# A nanobody against a DUF982 protein, substitution by substitution

The surface this binder covers is built from two helices and the loop that joins them, with one more loop residue at the edge. It is mixed ground: greasy side chains, several acidic ones and two neighboring tyrosines. The target is a DUF982 domain-containing protein from the Rhizobium/Agrobacterium group, and the sequence shown may be one domain of it. The binder is a nanobody, a single antibody domain that makes contact mainly through three loops, CDR1, CDR2 and CDR3.

Target sequence: MERDNLHIFSPVIISLGDANPDRTISSVEEAAEELLTEWPIDDGDRYYEAVKACLDCITSNADPDFARTAFVQAAEEAGMSIKGDIFRHL

Starting binder sequence: QVQLQESGGGLVQAGGSLRLSCAASGTIDSPVLQGWYRQAPGKEREFVATILSKIGTIYADSVKGRFTISRDNAKNTVYLQMNSLKPEDTAVYYCAVGLMTYPLKIYWGQGTQVTVSS

The two are predicted to dock like this:
Amino acid sequence: MERDNLHIFSPVIISLGDANPDRTISSVEEAAEELLTEWPIDDGDRYYEAVKACLDCITSNADPDFARTAFVQAAEEAGMSIKGDIFRHL
Amino acid sequence: QVQLQESGGGLVQAGGSLRLSCAASGTIDSPVLQGWYRQAPGKEREFVATILSKIGTIYADSVKGRFTISRDNAKNTVYLQMNSLKPEDTAVYYCAVGLMTYPLKIYWGQGTQVTVSS
């Protein structure tokens, strides 16, 4: 059975800092979780675009890859390390 | 279970104001998002404004400076004050509450029509 309405994308591994374990993010819903709960900054243009992109995907079924790209850009804006799957370069 | 009911919509002339309300019934347990989306005929639902538990309020660029979102926790109610309304703001406005049920789940109200005539 397919998952109920998760918006899957190619995984991204982020580091939130030395005190936190790395997180593997493989869906728009998981990206939204990071952005909406423990994101380290609150005033970045990329952050706001990532929140909007993730919510747009969840609310109107927009392309998950667009949200993934926005999430990676928000992570880079916040100074996070991006590890693992290199599909972010596509 | 969360049930959301919007009110305050109507017909207004360009330049006018409306205040939308979203009353929640049932239990809201630590929402990560309480906000407003809108949908014009033939278009996808779009973001308007939201209160995020982590960082406070964010607005769509098209409404920034004209719309103000606020919340009254004692009444379980979220408001959208809409000033300087334009015909482009015509849409059905939906209240949204996001709960982190892993994954994030969005609950929607029934919608309230806002029509701005020139």

Numbering simply counts along each chain shown, so it won't match antibody numbering schemes. The structures and the binding outcomes here are all computed, and only experiments could confirm them.

In the starting model, CDR2 covers the far end of the target's first helix, the loop after it and the start of the second helix. CDR3 sits over target Glu29 and Glu33, while CDR1 reaches target Leu55. Framework residues Tyr37 and Trp108 rest against target Thr59. Each mutant below is compared with the reference, meaning the best design so far, which at first is the starting binder.

1. What is p.Lys54Phe likely to do to binding? Lys54, in CDR2, lies along target Leu36, Thr37 and Trp39, and its side chain hydrogen-bonds to the backbone of Trp39. Prediction: likely diminish it, by a large margin. The reference stays as it was. The model no longer places Phe54 with any confidence, so there are no new contacts to read. A plausible reason is that phenylalanine is uncharged and can't replace lysine's side-chain hydrogen bond.

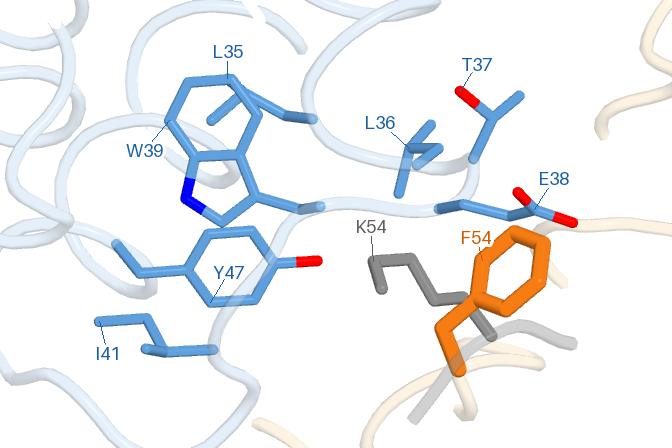
Close-up of p.Lys54Phe near target Leu36, Thr37 and Trp39, with the old side chain gray, the new one orange and the target's residues blue. Dashes in these pictures mark polar contacts in a single prediction; the text goes by what most predictions agree on, which may be fewer bonds.

2. Assess whether the p.Ile55Trp/p.Ile58Leu mutant is likely to gain or lose affinity for the target. Both residues are in CDR2. Ile55 touches target Asp42, Tyr47 and Tyr48, and Ile58 also rests on Tyr48. Prediction: likely neither; affinity probably holds, and the reference is kept. The binder shifts in its modelled pose. Trp55 keeps only Asp42, Leu58 has no lasting contact, and Leu52 and Lys54 lose their packing on Leu36 and Trp39. The contacts don't explain why so much loss costs so little.

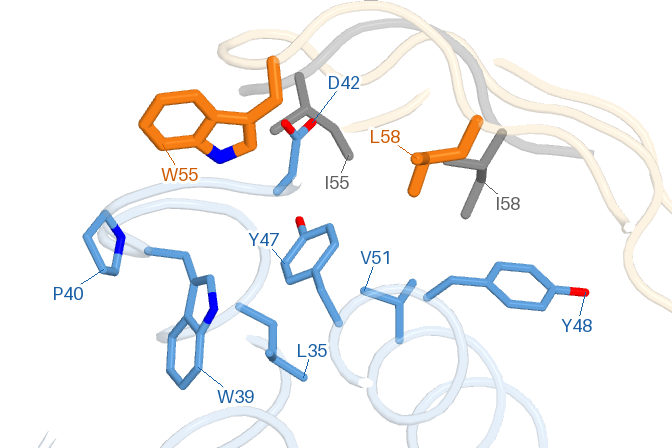
Close-up of p.Ile55Trp/p.Ile58Leu near target Asp42, Tyr47 and Tyr48.

3. Does p.Leu52His/p.Ile106Met reduce the binder's affinity for the target? Leu52, in CDR2, packs against target Leu36. Ile106, in CDR3, just grazes target Ile58. Prediction: yes, affinity seems to decrease, and sharply. Neither substitution is carried forward. Neither new side chain has a trustworthy position in the model. Polar histidine may be a poor partner for greasy Leu36, but the two changes came together, so the drop can't be assigned to either one.

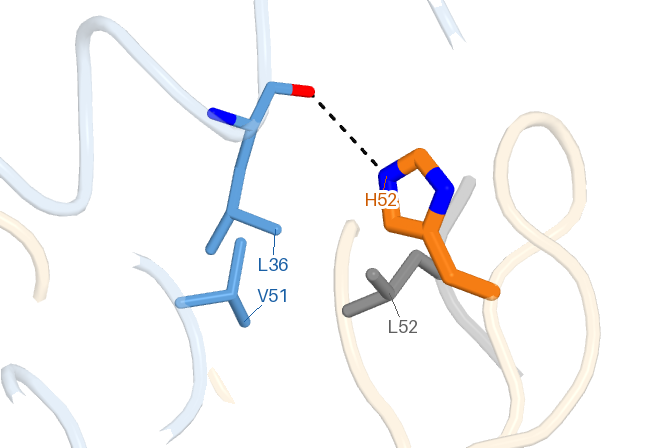
Close-up of p.Leu52His near target Leu36 and Val51.

4. Weaker or stronger: the binder with p.Ser53Thr? Ser53 is a CDR2 residue at the margin of the interface, with only a glancing touch on target Leu36. Prediction: neither, so the reference doesn't change. Thr53 loses even that touch. Over in CDR3, Tyr102 gives up its packing on target Glu33, while the backbone of Leu104 gains a hydrogen bond to the same glutamate. One contact may roughly offset the other, which would fit a substitution at a position that does little itself.

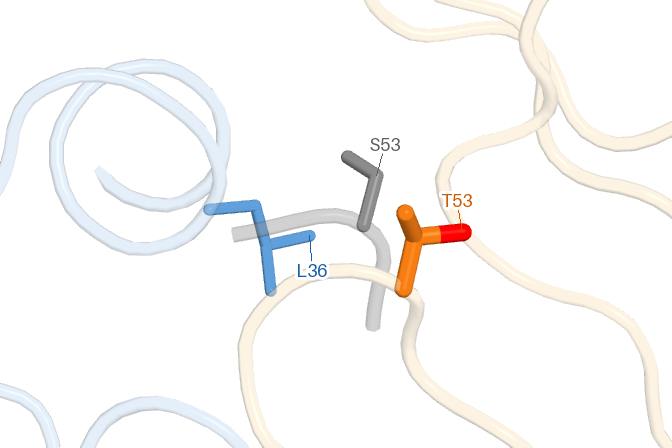
Close-up of p.Ser53Thr near target Leu36.

5. Is p.Ile55Thr expected to increase the affinity of the binder for the target? Ile55 is the CDR2 residue lying against target Asp42, Tyr47 and Tyr48. Prediction: yes, an increase is expected, and Thr55 joins the reference. Thr55 still packs on Asp42 and Tyr47, and now hydrogen-bonds to Tyr47, something isoleucine's side chain can't do. That bond is a likely contributor, though not the only change. Val32 now reaches target Leu36, Phe47 reaches Lys52 and Leu52 reaches Tyr48, while Lys54 trades its contacts with Leu36 and Trp39 for ones with Thr37.

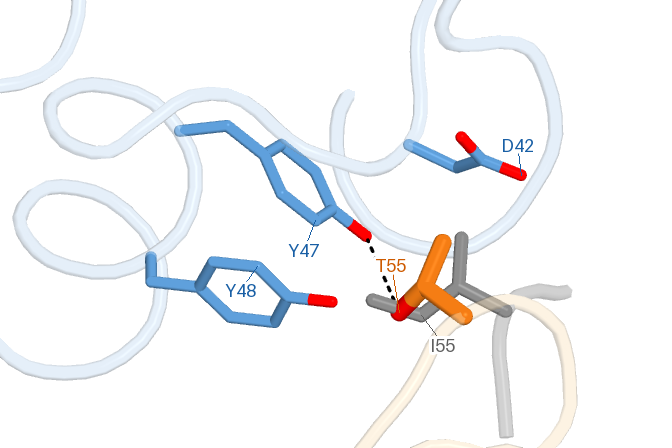
Close-up of p.Ile55Thr near target Asp42, Tyr47 and Tyr48.

6. What would p.Val32Leu probably do to binding? Val32, in CDR1, packs on target Leu36 in the updated reference. Prediction: likely diminish it. Val32 is retained. Leu32 holds on to Leu36 and adds Thr37, so its own contacts look better, not worse. The visible cost is next door, where Met100 of CDR3 lets go of Thr37. Leucine is the larger side chain, and it may be crowding its neighbor out.

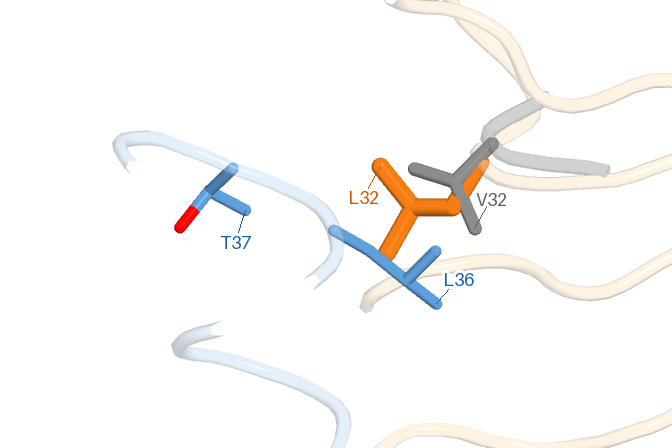
Close-up of p.Val32Leu near target Leu36 and Thr37.

7. Is the p.Leu33Tyr/p.Thr55Asn mutant likely to gain or lose affinity for the target? Leu33, in CDR1, packs on target Leu55. Thr55 packs on target Asp42 and Tyr47 and hydrogen-bonds to Tyr47. Prediction: likely to lose affinity, so neither substitution is kept. Tyr33 still packs on Leu55, but Asn55 has no lasting contact with the target. Asparagine is polar too, so polarity alone doesn't seem to be enough at position 55. Since the two changes were made together, their shares of the loss remain unknown.

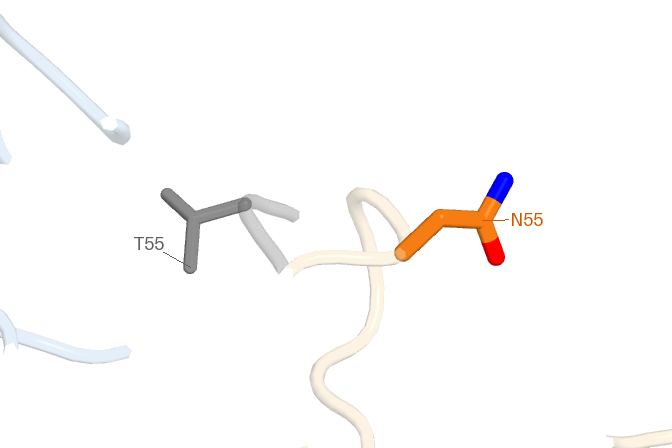
Close-up of p.Thr55Asn, with the old binder laid onto the new pose and no target residue close enough to be drawn.

8. Does p.Pro103Gly reduce the binder's affinity for the target? Pro103 is in CDR3, at the edge of the interface, where it packs on target Leu6 and Glu29. Prediction: yes, affinity seems to decrease. The reference keeps its proline. Gly103 loses both partners and manages only a faint touch on Glu33. The simplest reading is that glycine, with no side chain beyond a hydrogen, has nothing to cover that edge with.

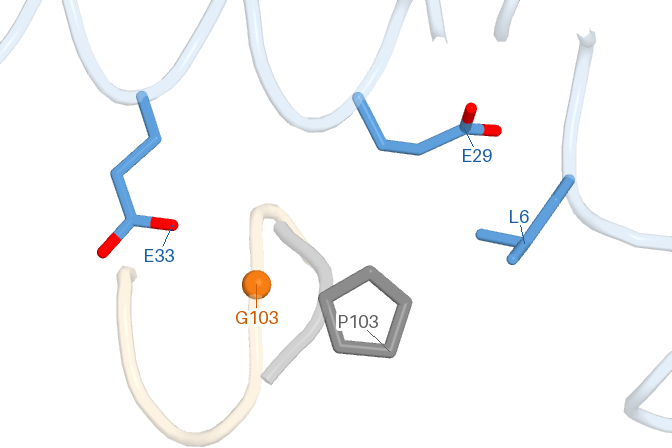
Close-up of p.Pro103Gly near target Leu6, Glu29 and Glu33.

9. Weaker or stronger: the binder with p.Lys54Arg? In the current reference, Lys54 packs on target Thr37, and its side chain hydrogen-bonds to the backbone of that residue. Prediction: stronger, and Arg54 is carried forward. Arg54 keeps the Thr37 contacts, adds a hydrogen bond to the backbone of Trp39 and packs on Glu38. Arginine keeps the positive charge and can form more hydrogen bonds than lysine, which probably suits this acidic loop with its exposed backbone.

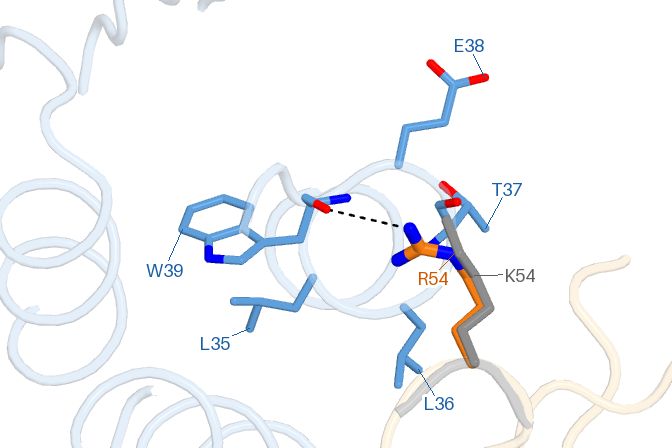
Close-up of p.Lys54Arg near target Thr37, Glu38 and Trp39.

10. Is p.Met100Arg expected to increase the affinity of the binder for the target? Met100, in CDR3, packs on target Glu33, Leu36 and Thr37. Prediction: no; a large decrease is expected, and methionine stays. Arg100 touches only Thr37. Arg54 swings to Leu36, Trp39 and the backbone of Ile41, giving up its hydrogen bond to Thr37. The hydrogen bonds from Thr55 to Tyr47 and from the Gly56 backbone to Tyr48 vanish as well. A second positive charge so close to Arg54 may be what unsettles CDR2.

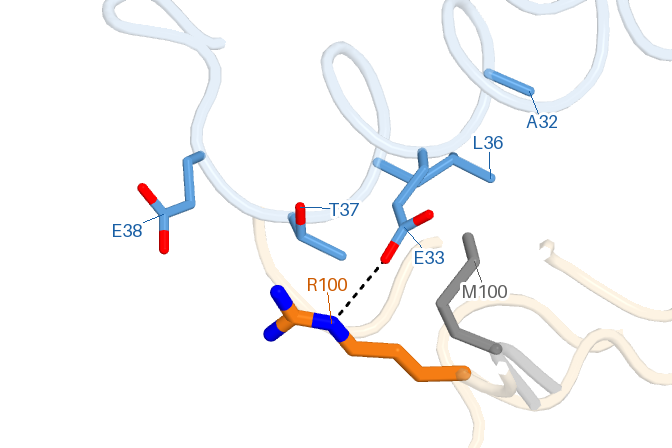
Close-up of p.Met100Arg near target Glu33, Leu36 and Thr37.

11. What's p.Gly56Leu likely to do to binding? Gly56 is in CDR2, and its backbone hydrogen-bonds to target Tyr48. Prediction: likely diminish it, and by a lot. Gly56 remains in the reference. The model can't settle on a position for Leu56, so the fate of the hydrogen bond can't be read. Leucine adds a bulky side chain where there was none, and there may be no room for it so close to the target.

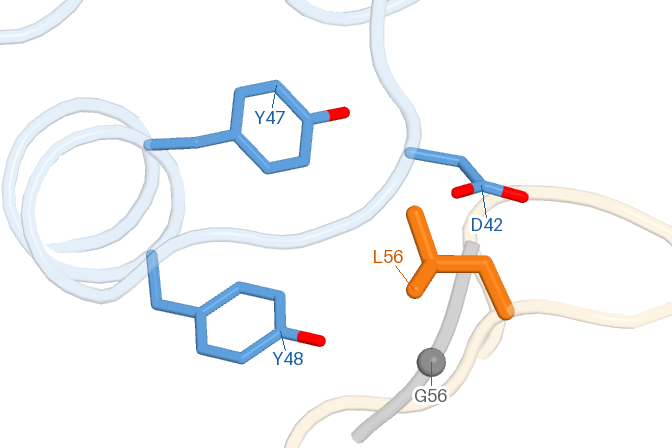
Close-up of p.Gly56Leu near target Asp42, Tyr47 and Tyr48.

12. Assess whether p.Tyr102Phe/p.Leu104Phe is likely to gain or lose affinity for the target. These are CDR3 residues: Tyr102 packs on target Glu33, and Leu104 packs on target Leu36. Prediction: likely neither; affinity probably holds, and the reference is unchanged. Phe102 keeps Glu33. Phe104 spreads over Ala32, Glu33, Leu36, Leu55 and Ile58, and its backbone hydrogen-bonds to Glu33. The contacts don't explain why this broader coverage brings no predicted gain.

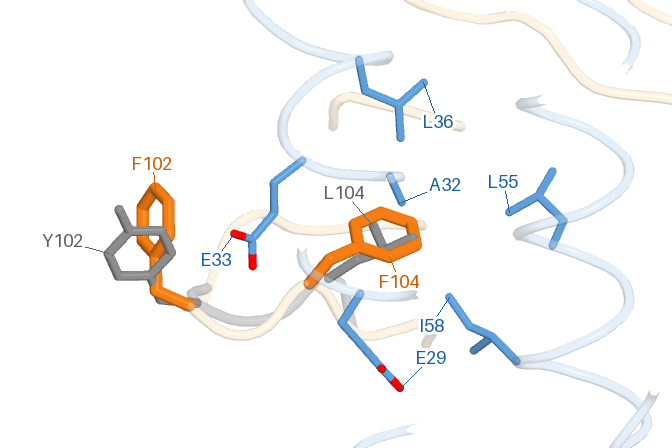
Close-up of p.Tyr102Phe/p.Leu104Phe near target Glu33, Leu36, Leu55 and Ile58.

13. Does p.Val32Leu, now tried beside Arg54, reduce the binder's affinity for the target? Val32 still packs on target Leu36. Prediction: yes, affinity seems to decrease, this time by a large margin. Valine stays. Leu32 again touches both Leu36 and Thr37, but Met100 loses its packing on those same two residues, and the Gly56 backbone loses its hydrogen bond to Tyr48. Crowding by the larger side chain remains a reasonable inference.

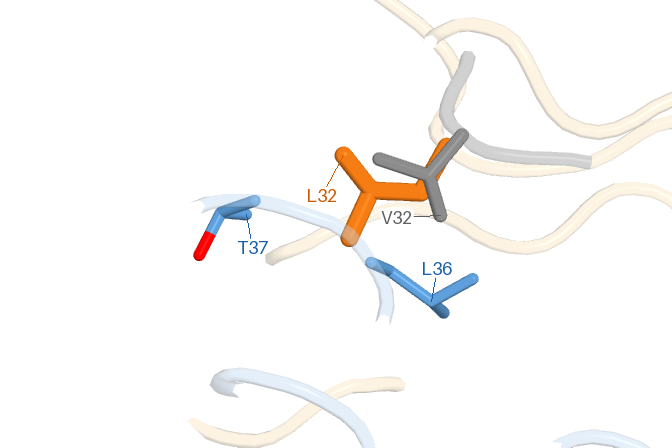
Close-up of p.Val32Leu, in the binder carrying Arg54, near target Leu36 and Thr37.

14. Weaker or stronger: the binder with p.Ile58Val? Ile58, in CDR2, packs on target Tyr48 and Val51. Prediction: weaker, so isoleucine is kept. Val58 stays on Tyr48 but exchanges Val51 for Lys52. Thr55 also loses its packing on Tyr48, and the Gly56 backbone loses its hydrogen bond there. Valine is slightly smaller than isoleucine, which may leave this part of CDR2 less well supported.

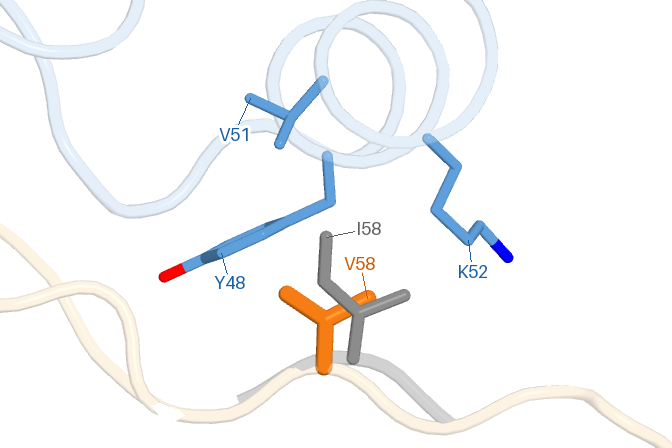
Close-up of p.Ile58Val near target Tyr48, Val51 and Lys52.

15. Is p.Tyr102Leu expected to increase the affinity of the binder for the target? Tyr102 packs on target Glu33 from CDR3. Prediction: no; a large decrease is expected, and tyrosine stays. Leu102 only skims Glu33. Farther off, Thr55 loses its packing on Tyr48, and the Gly56 backbone loses its hydrogen bond to the same residue. Leucine lacks an aromatic ring, and that flat surface may be what the position needs.

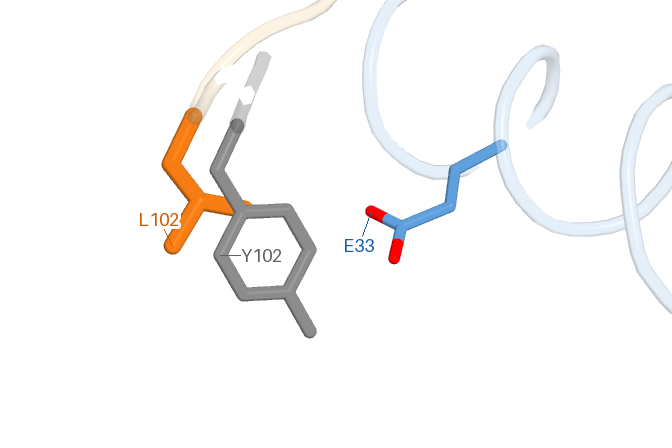
Close-up of p.Tyr102Leu near target Glu33.

16. What's p.Ile28Thr/p.Ile106Met likely to do to binding? Ile28, in CDR1, has no lasting contact with the target. Ile106, in CDR3, brushes target Ile58 and Thr59. Prediction: likely enhance it, and both substitutions enter the reference. Thr28 still touches nothing, while Met106 now packs on Thr59. Methionine's longer, flexible side chain may help it reach, but the pair was tested together, so the gain can't be credited to either substitution.

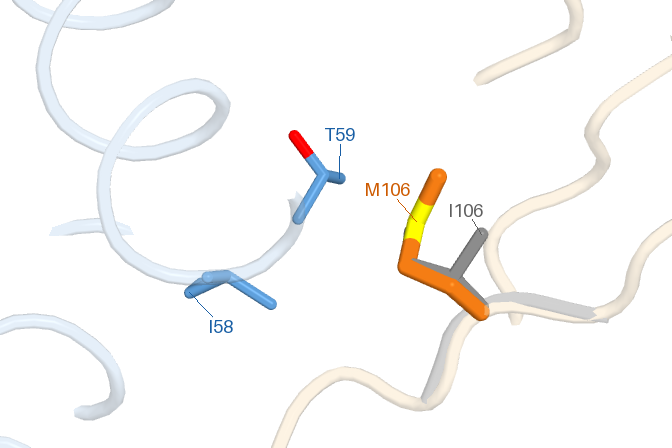
Close-up of p.Ile106Met near target Ile58 and Thr59.

That last mutant is the overall best. It differs from the starting binder by p.Ile28Thr, p.Lys54Arg, p.Ile55Thr and p.Ile106Met, and is predicted to bind far better.

Final binder sequence: QVQLQESGGGLVQAGGSLRLSCAASGTTDSPVLQGWYRQAPGKEREFVATILSRTGTIYADSVKGRFTISRDNAKNTVYLQMNSLKPEDTAVYYCAVGLMTYPLKMYWGQGTQVTVSS

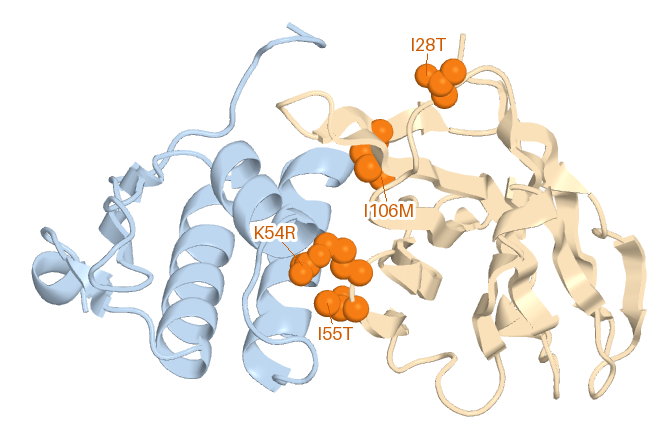
The whole final complex, with the target pale blue, the binder pale orange and the side chains that differ from the start shown as orange spheres.

## What this target wants from a binder

The predictions favor a CDR2 that matches the loop between the target's helices. Position 54 wants a long, positively charged side chain that can hydrogen-bond to the backbone there: arginine beats lysine, and phenylalanine fares badly. Position 55 favors threonine, small and able to hydrogen-bond to Tyr47. Asparagine appears only in a losing pair, so the case against it is weaker. Position 56 is best left as glycine, and position 58 prefers isoleucine to valine. Leucine at 58 was neutral, but only alongside another change.

Around target Leu36, the predictions favor snug, uncharged side chains: valine at 32, where leucine loses twice, and methionine at 100, where arginine loses heavily. Leucine at 52 fits the same pattern, though histidine was tested only in a pair.

Over target Glu33, position 102 seems to want an aromatic ring. Leucine fails there, while phenylalanine holds up in a pair. Proline at 103 is worth keeping for the edge near Leu6 and Glu29. Methionine at 106 is promising but unproven by itself.

What to avoid is extra bulk at 32 or 56, a second positive charge at 100, and judging a substitution by its own contacts alone. Several of the losing mutants kept contacts at the changed position while their neighbors lost theirs.